The target is a lytic murein transglycosylase from Vibrionales.

Target sequence: MKSLFTLLIGMCLSFPTWAHSPTLTTLLDELKAQYQRSDLLTIEKRYKNDITKLAYFLQHIDAQGTPEKEKLDTYLIGLHNGIYDTVNMQRRMNAPTWFCMRDTMIMNPKRHPDFLKSVIWNALEKTVEIDPNGLRQDNYAGAFGVSINQVIKYGLQTQYPCFETIPKSLQLNGWKY

Starting binder: MNYELEDFTDDFQREIAADAAEEAREIRKKNPSADPAEVLREMLEEYVRFYASVDRAFGGAGFLKQ

Co-folded model of the target and the binder:
Amino acid sequence: MKSLFTLLIGMCLSFPTWAHSPTLTTLLDELKAQYQRSDLLTIEKRYKNDITKLAYFLQHIDAQGTPEKEKLDTYLIGLHNGIYDTVNMQRRMNAPTWFCMRDTMIMNPKRHPDFLKSVIWNALEKTVEIDPNGLRQDNYAGAFGVSINQVIKYGLQTQYPCFETIPKSLQLNGWKY
Amino acid sequence: MNYELEDFTDDFQREIAADAAEEAREIRKKNPSADPAEVLREMLEEYVRFYASVDRAFGGAGFLKQ
């Protein structure tokens, strides 16, 4: 009875129902270890504790009941509402946008509060697919320094493209498309 | 591949130097026998590499001169 229950728990933990590819999962485990090193430079400590950085998101988004998670959720709500309001204003003015959605209700913060989180995860999946070692380069400098806003911009551009090929003038320098 | 401090904008050269000097001071507090000039040189190189890698990887943060 106990051994069968233990096997069932182990099998559930092994199911590929997780949102992350094996490539991303391996990278995330590495990054979490890198953020916890005792020999971090002062700049690395500053960036991992900066709410605007990917490092902060990766450390805290799945924590429950922590002050850091609560601050991050509030920050992301603000970003989400800001983007949503800006896109709706641009649509009312017939102004161009840097990403293109047929129905902006799918990003409505009240209906779809997890929209930005999914954009971030999908952006990270695309990044590791195109350049699996990019965030490891130079002692993980990019993994400390990249802003969550850049990840969101890249994610929106590539998940909701306005062009078959995104023009170089609109590409984030250093990102791979 | 190998960036130098002068590859950065004048304003950012000061920021990098200040960050590196602060780190070097912290290292010397923990390792009083360390050569001060060597610690500073090493930290300057580490910080130049860090900022250059971030700017290269993530879209012209404005650290580097054109």
């Amino acid at each position: 009875m106990k051994s069968l229950f233990t096997l069932l728990i182990g099998m559930c933990l092994s199911f590929p129902t997780w949102a992350h590819s094996p490539t991303l999962t391996t990278l995330l485990d590495e990054l979490k270890a890198q953020y916890q090193r005792s020999d971090l430079l002062t700049i690395e400590k500053r960036y991992k504790n900066d709410i605007t950085k990917l490092a902060y998101f990766l450390q805290h988004i799945d924590a429950q009941g922590t002050p850091e998670k609560e601050k991050l959720d509030t920050y992301l709500i603000g970003l989400h509402n800001g983007i949503y309001d800006t896109v709706n204003m641009q649509r009312r003015m017939n102004a161009p946008t840097w990403f293109c959605m047929r129905d902006t209700m799918i990003m409505n913060p009240k209906r779809h509060p997890d929209f930005l989180k999914s954009v971030i995860w999908n952006a990270l999946e695309k990044t590791v697919e195109i350049d699996p070692n990019g965030l490891r380069q130079d002692n993980y400098a990019g993994a400390f320094g990249v802003s969550i806003n850049q990840v969101i911009k890249y994610g929106l551009q590539t998940q909701y493209p306005c062009f078959e090929t995104i023009p170089k003038s609109l590409q984030l320098n250093g990102w791979k498309y | 591949m190998n960036y130098e401090l002068e590859d950065f904008t004048d304003d950012f050269q000061r920021e990098i130097a200040a960050d590196a000097a602060e780190e070097a001071r912290e290292i010397r507090k923990k390792n009083p026998s360390a050569d001060p000039a060597e610690v500073l040189r090493e930290m300057l190189e580490e910080y130049v590499r860090f900022y250059a890698s971030v700017d290269r990887a993530f879209g012209g943060a404005g650290f580097l001169k054109q």

Every structure and every effect on binding described here is a computed prediction, not a measurement.

Do tryptophan in place of the binder's Tyr51 and phenylalanine in place of Ala57 damage binding? Prediction: they do; binding suffers. In the parent, the best design so far, Tyr51 on the second helix rests against target Ile43, and Ala57 in the following loop grazes target Gly174 and Trp175. Larger rings may crowd these sites, but the variant cannot be placed reliably, so the cause is uncertain.

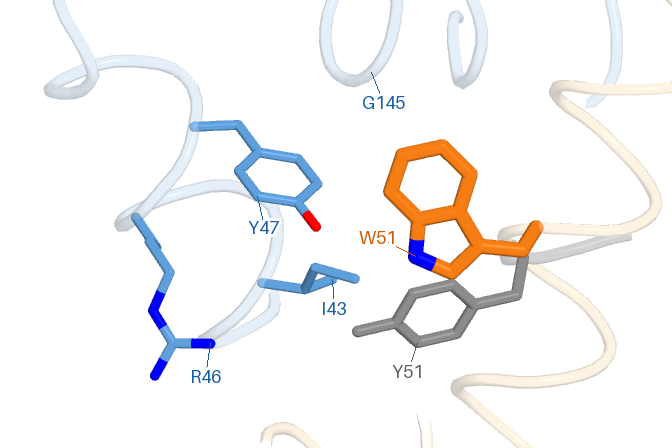
Tryptophan in place of Tyr51 near target Ile43 and Tyr47, with the old side chain gray, the new one orange and the target blue. Only one of the repeated predictions is pictured each time, with dashes for its possible hydrogen bonds; the description keeps to bonds found in a majority of the models.

If serine in place of Asp19, arginine in place of Glu23 and isoleucine in place of Gly59 were the only differences from the parent, would binding remain the same? Prediction: no, it would fall sharply. On the parent's first helix, Asp19 forms a salt bridge with target Arg46 and Glu23 hydrogen-bonds to target Thr42. In the loop, Gly59 pairs backbone to backbone with target Asn173. All three contacts are at risk, but no dependable pose emerges and no single substitution can be blamed.

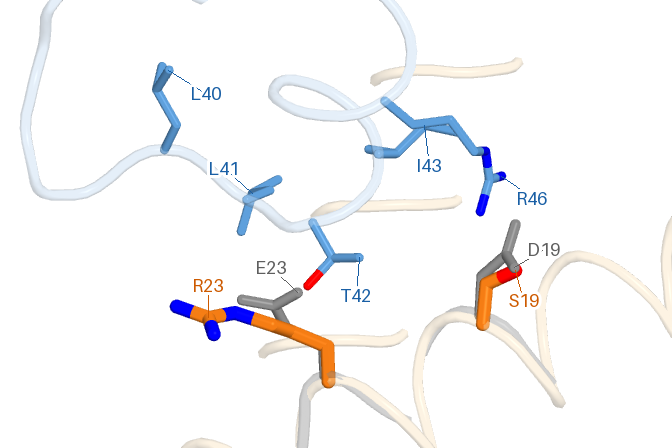
Arginine in place of Glu23 and serine in place of Asp19, overlaid on the parent's pose near target Thr42 and Arg46.

Do proline in place of Glu23, leucine in place of Tyr51 and glutamate in place of Arg56 weaken the interaction? Prediction: yes, severely. Proline cannot reproduce the side-chain hydrogen bonds to target Thr42 and may distort the helix. Leucine changes the surface offered to target Ile43, and glutamate reverses a charge that pairs with target Asp138. These are only possible causes, since the variant's position is unresolved.

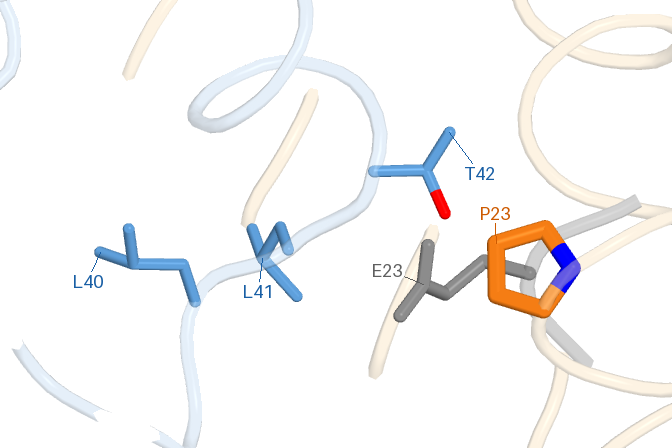
Proline in place of Glu23, overlaid on the parent's pose near target Leu41 and Thr42.

Does glutamate in place of Phe58 do anything to binding at all? Prediction: not really, it is about neutral. This loop phenylalanine lies against target Leu135, Gly142, Val146 and Trp175. Glutamate keeps the Val146 contact and hydrogen-bonds to target Ser147 and, through its backbone, Gln150. The polar contacts may offset the lost packing.

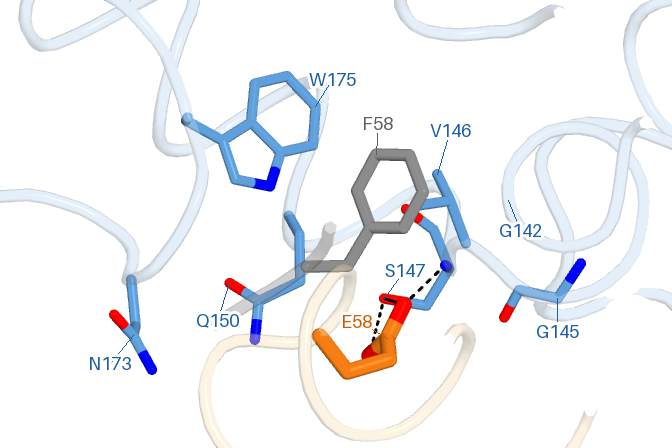
Glutamate in place of Phe58, with target Val146, Ser147 and Gln150.

Do serine in place of the binder's Tyr47, leucine in place of Phe50 and tryptophan in place of Phe58 damage binding? Prediction: they don't; binding is roughly stable. On the second helix, serine gives up the contacts with target Leu41, Thr42 and Ile43, while leucine retains only target Tyr47 and Ala141 from the phenylalanine's broad patch. The binder shifts, and tryptophan enters a largely hydrophobic pocket that includes target Leu54, Leu124, Val151 and Tyr154. Gains there may balance the losses.

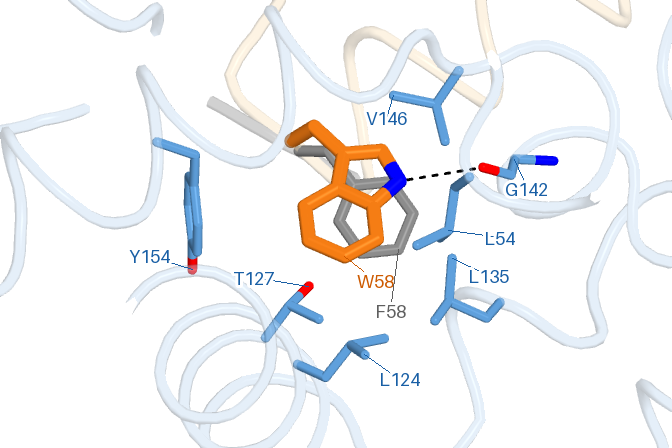
Tryptophan in place of Phe58 among target Leu54, Leu124 and Tyr154, with the parent overlaid on the new pose.

With asparagine in place of Ser53 as the only difference, would binding remain the same? Prediction: no, it would increase greatly. This second-helix serine hydrogen-bonds to target Asp138, whereas asparagine only rests against it. The binder shifts, Arg49 replaces Arg56 as the salt-bridge partner of Asp138, and the backbone of Phe50 bonds to that aspartate too. Binder Glu22 also gains a salt bridge with target Arg46. The benefit probably comes from this wider rearrangement, and the variant becomes the parent.

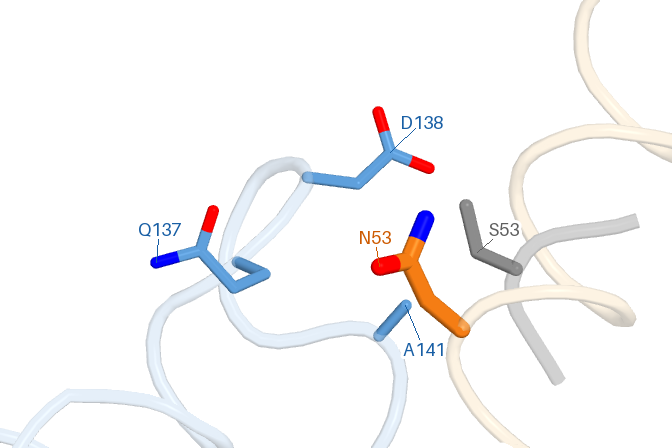
Asparagine in place of Ser53, with target Gln137, Asp138 and Ala141.

Does serine in place of Asp19, on its own, weaken the interaction? Prediction: no, it is essentially unaffected. Serine loses the salt bridge to target Arg46 and only brushes Ile43. Binder Glu22 now also pairs with that arginine, which may make the aspartate dispensable. The parent keeps Asp19.

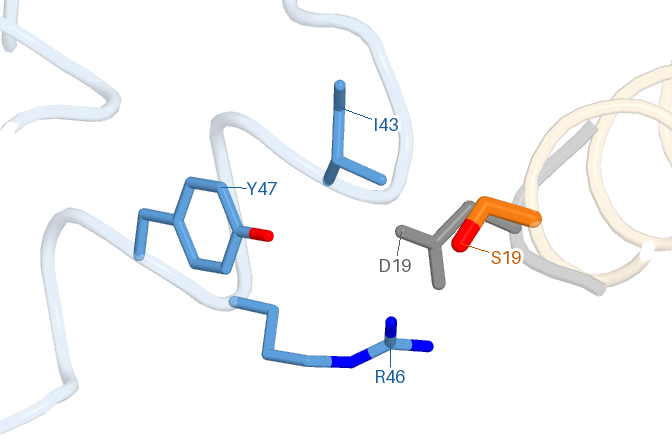
Serine in place of Asp19, with target Ile43 and Arg46.

Does valine in place of Gly59 do anything to binding? Prediction: yes, it weakens it greatly. The glycine's backbone bonds to target Asn173, while the variant finds no trustworthy pose. The loop may need a backbone shape or a close approach that branched side chains prevent, which would also fit the earlier variant carrying isoleucine here.

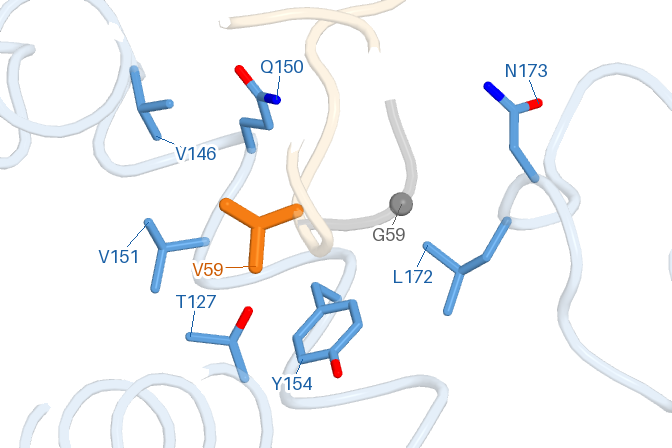
Valine in place of Gly59, overlaid on the parent's pose near target Gln150, Tyr154 and Asn173.

Does tyrosine in place of Phe58 damage binding? Prediction: it does, and badly. In the current parent, Phe58 occupies the pocket lined by target Leu54, Ala123, Leu124, Thr127, Leu135, Val146, Val151 and Tyr154. Tyrosine keeps only Leu135 and Val146 and lies against Trp175 instead, perhaps because its hydroxyl is costly to bury. The neutral result for glutamate came from a parent whose ring had not reached this depth.

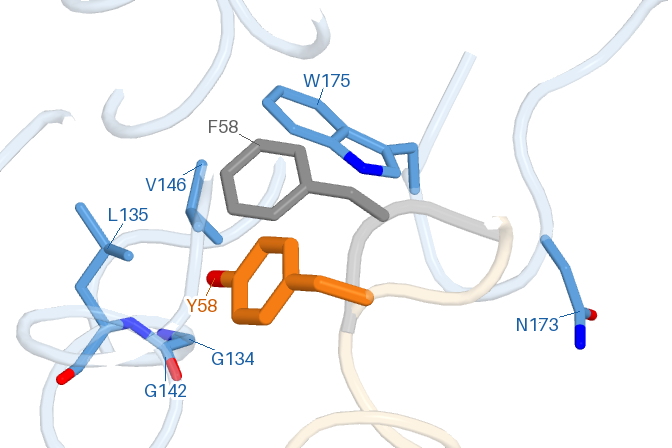
Tyrosine in place of Phe58 near target Leu135, Val146 and Trp175, with the parent overlaid on the new pose.

If asparagine in place of the binder's Val54 were the only difference, would binding hold steady? Prediction: no, it would decrease. Both side chains sit against target Gly145 and Val146, and asparagine adds hydrogen bonds to their backbone. However, binder Asp19 and Glu22 lose their salt bridges with target Arg46. Satisfying the amide may pull the binder away from better contacts.

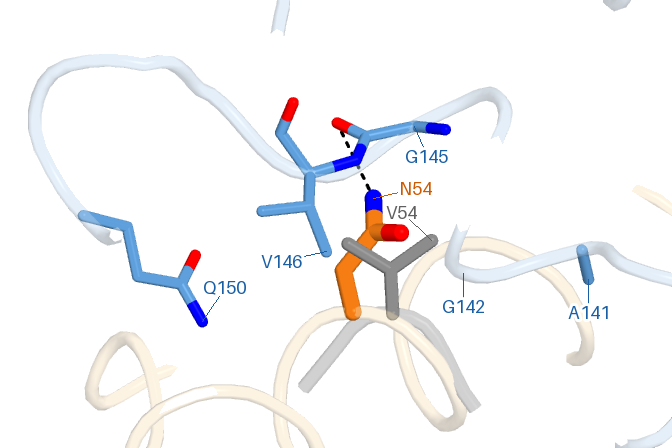
Asparagine in place of Val54, with target Gly145, Val146 and Gln150.

Do glutamine in place of Glu15 and asparagine in place of Ala61 weaken the interaction? Prediction: no, it tightens. On the first helix, Gln15 just reaches target Tyr47, where glutamate has no lasting contact. In the loop, Asn61 rests on target Gln150 as alanine does. Nearby, binder Val54 gains target Ala141, Ala57 gains Val146, and the backbone bond to Gln150 passes from Ala57 to Phe58. The loop may be better seated, though neither substitution can take the credit alone. Both enter the parent.

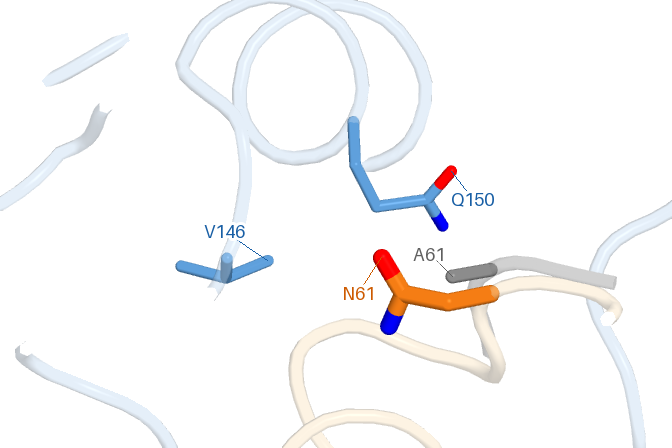
Asparagine in place of Ala61, with target Val146 and Gln150.

Do isoleucine in place of the binder's Glu46, lysine in place of Arg49 and leucine in place of Arg56 do anything to binding? Prediction: yes, they weaken it substantially. All lie on the second helix. Isoleucine preserves the contact with target Leu41, and position 56 is peripheral before and after. Lysine, though still positive, loses the salt bridge to target Asp138. The binder shifts, also breaking the bonds from Phe50 to Asp138 and from Glu22 to target Arg46. These polar losses plausibly explain the drop.

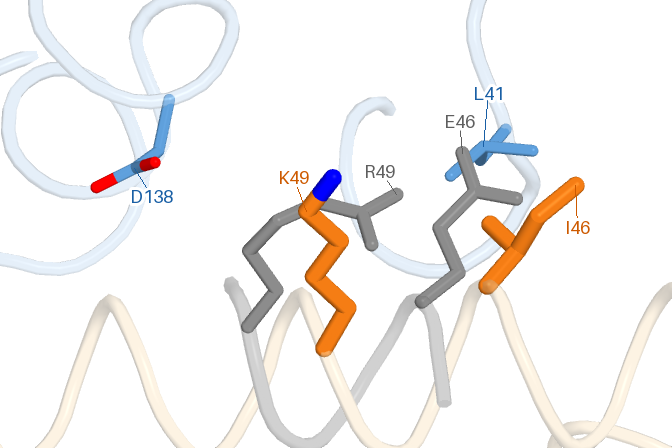
Isoleucine in place of Glu46 and lysine in place of Arg49, with target Leu41 and Asp138.

Do glutamate in place of Asp11, asparagine in place of Asp35 and glutamine in place of Asn61 damage binding? Prediction: they do; binding declines. Positions 11, on the first helix, and 35, between the helices, make no steady target contact in either form. Gln61 still touches target Gln150, but binder Ala57 loses target Val146. That small change does not clearly explain the result.

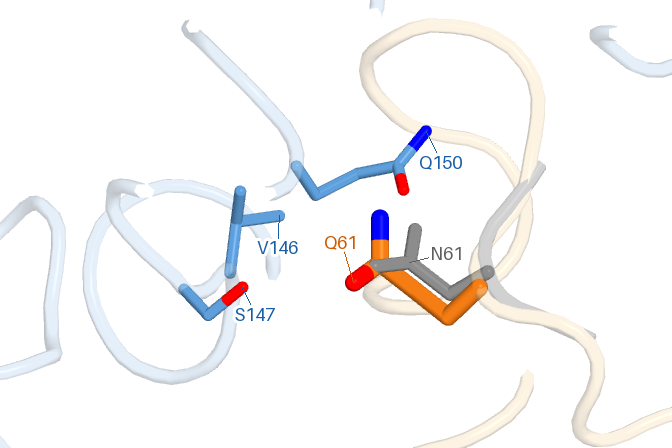
Glutamine in place of Asn61, with target Val146, Ser147 and Gln150.

With isoleucine in place of Phe12, aspartate in place of Ser33 and phenylalanine in place of Tyr51, would binding remain the same? Prediction: no, it would increase. Positions 12, on the first helix, and 33, between the helices, have no stable target contact before or after. Tyr51 touches and hydrogen-bonds to target Tyr47, whereas phenylalanine settles on target Ile43, a suitable nonpolar partner. Binder Phe50 also gains target Gly145. Better packing is a plausible cause, although the substitutions are not tested separately. All three pass into the parent.

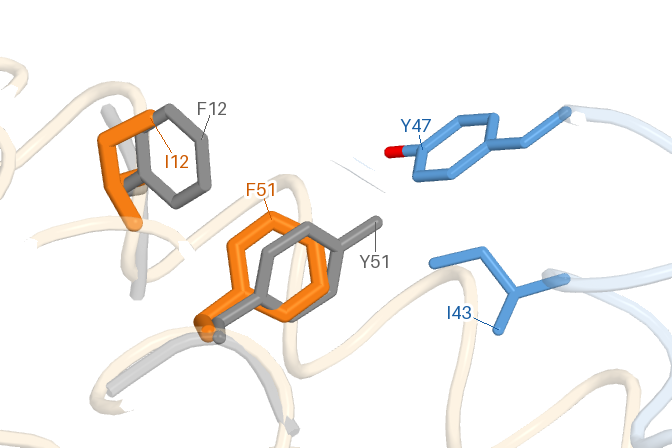
Phenylalanine in place of Tyr51 and isoleucine in place of Phe12, with target Ile43 and Tyr47.

Do glutamine in place of Asp19 and arginine in place of Phe50 weaken the interaction? Prediction: yes, by a wide margin. Glutamine trades the salt bridge with target Arg46 for a hydrogen bond to target Tyr47. Arginine gains a salt bridge with target Glu44 but abandons the ring's contacts with target Ile43, Tyr47, Phe144 and Gly145. Since an earlier parent tolerates serine at 19, the lost aromatic packing is the likelier cause.

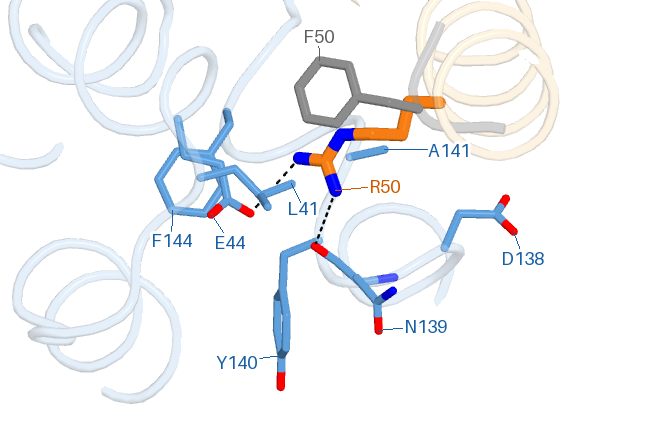
Arginine in place of Phe50, with target Glu44, Asn139, Ala141 and Phe144.

Does leucine in place of Asn61 do anything to binding at all? Prediction: yes, it weakens it. Leucine still touches target Gln150, but the backbones of binder Phe58 and Gly60 lose their hydrogen bonds to it. Binder Ala57 also loses target Val146, as it does in the glutamine variant. Asparagine may therefore help by supporting the loop's shape.

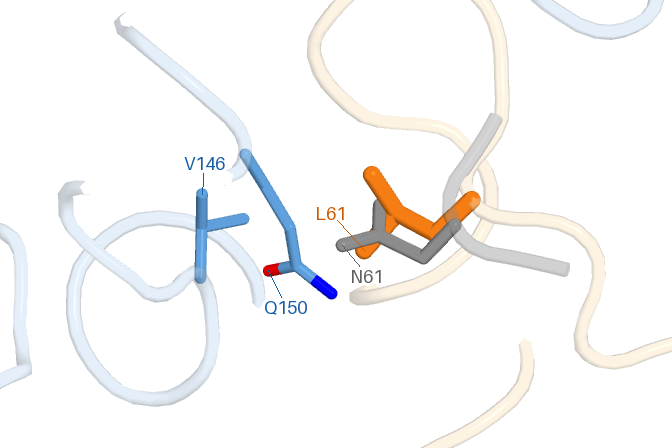
Leucine in place of Asn61, with target Val146 and Gln150.

The best design overall carries Ile12, Gln15, Asp33, Phe51, Asn53 and Asn61. Its interface is modelled with confidence, and it is predicted to bind far better than the starting binder.

Final binder: MNYELEDFTDDIQRQIAADAAEEAREIRKKNPDADPAEVLREMLEEYVRFFANVDRAFGGNGFLKQ

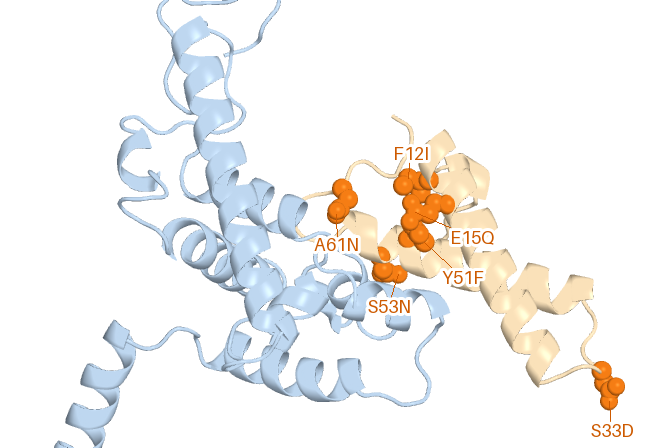
The final complex, with the target pale blue, the binder pale orange and the side chains that differ from the start as orange spheres.

What does this target want from a binder? The predictions favor two aromatic anchors: Phe50 across the target patch formed by Ile43, Tyr47, Ala141 and Phe144, and Phe58 in the pocket around target Leu124, Val151 and Tyr154. Binder Tyr47 and Phe51 add packing on target Ile43, and a compact nonpolar Val54 suits target Ala141 and Gly145.

Around this core, they favor Asn53 beside target Asp138, Glu23 hydrogen-bonded to target Thr42, and an acidic partner for target Arg46, for which Glu22 may suffice. In the loop, they favor Gly59 and Asn61, with the backbone bonded to target Gln150.

Taken singly, tyrosine at 58, valine at 59, asparagine at 54 and leucine at 61 are all predicted to weaken binding. Arginine at 50 and replacements for Glu23 or Arg49 also look best avoided, though that evidence comes only from combined substitutions.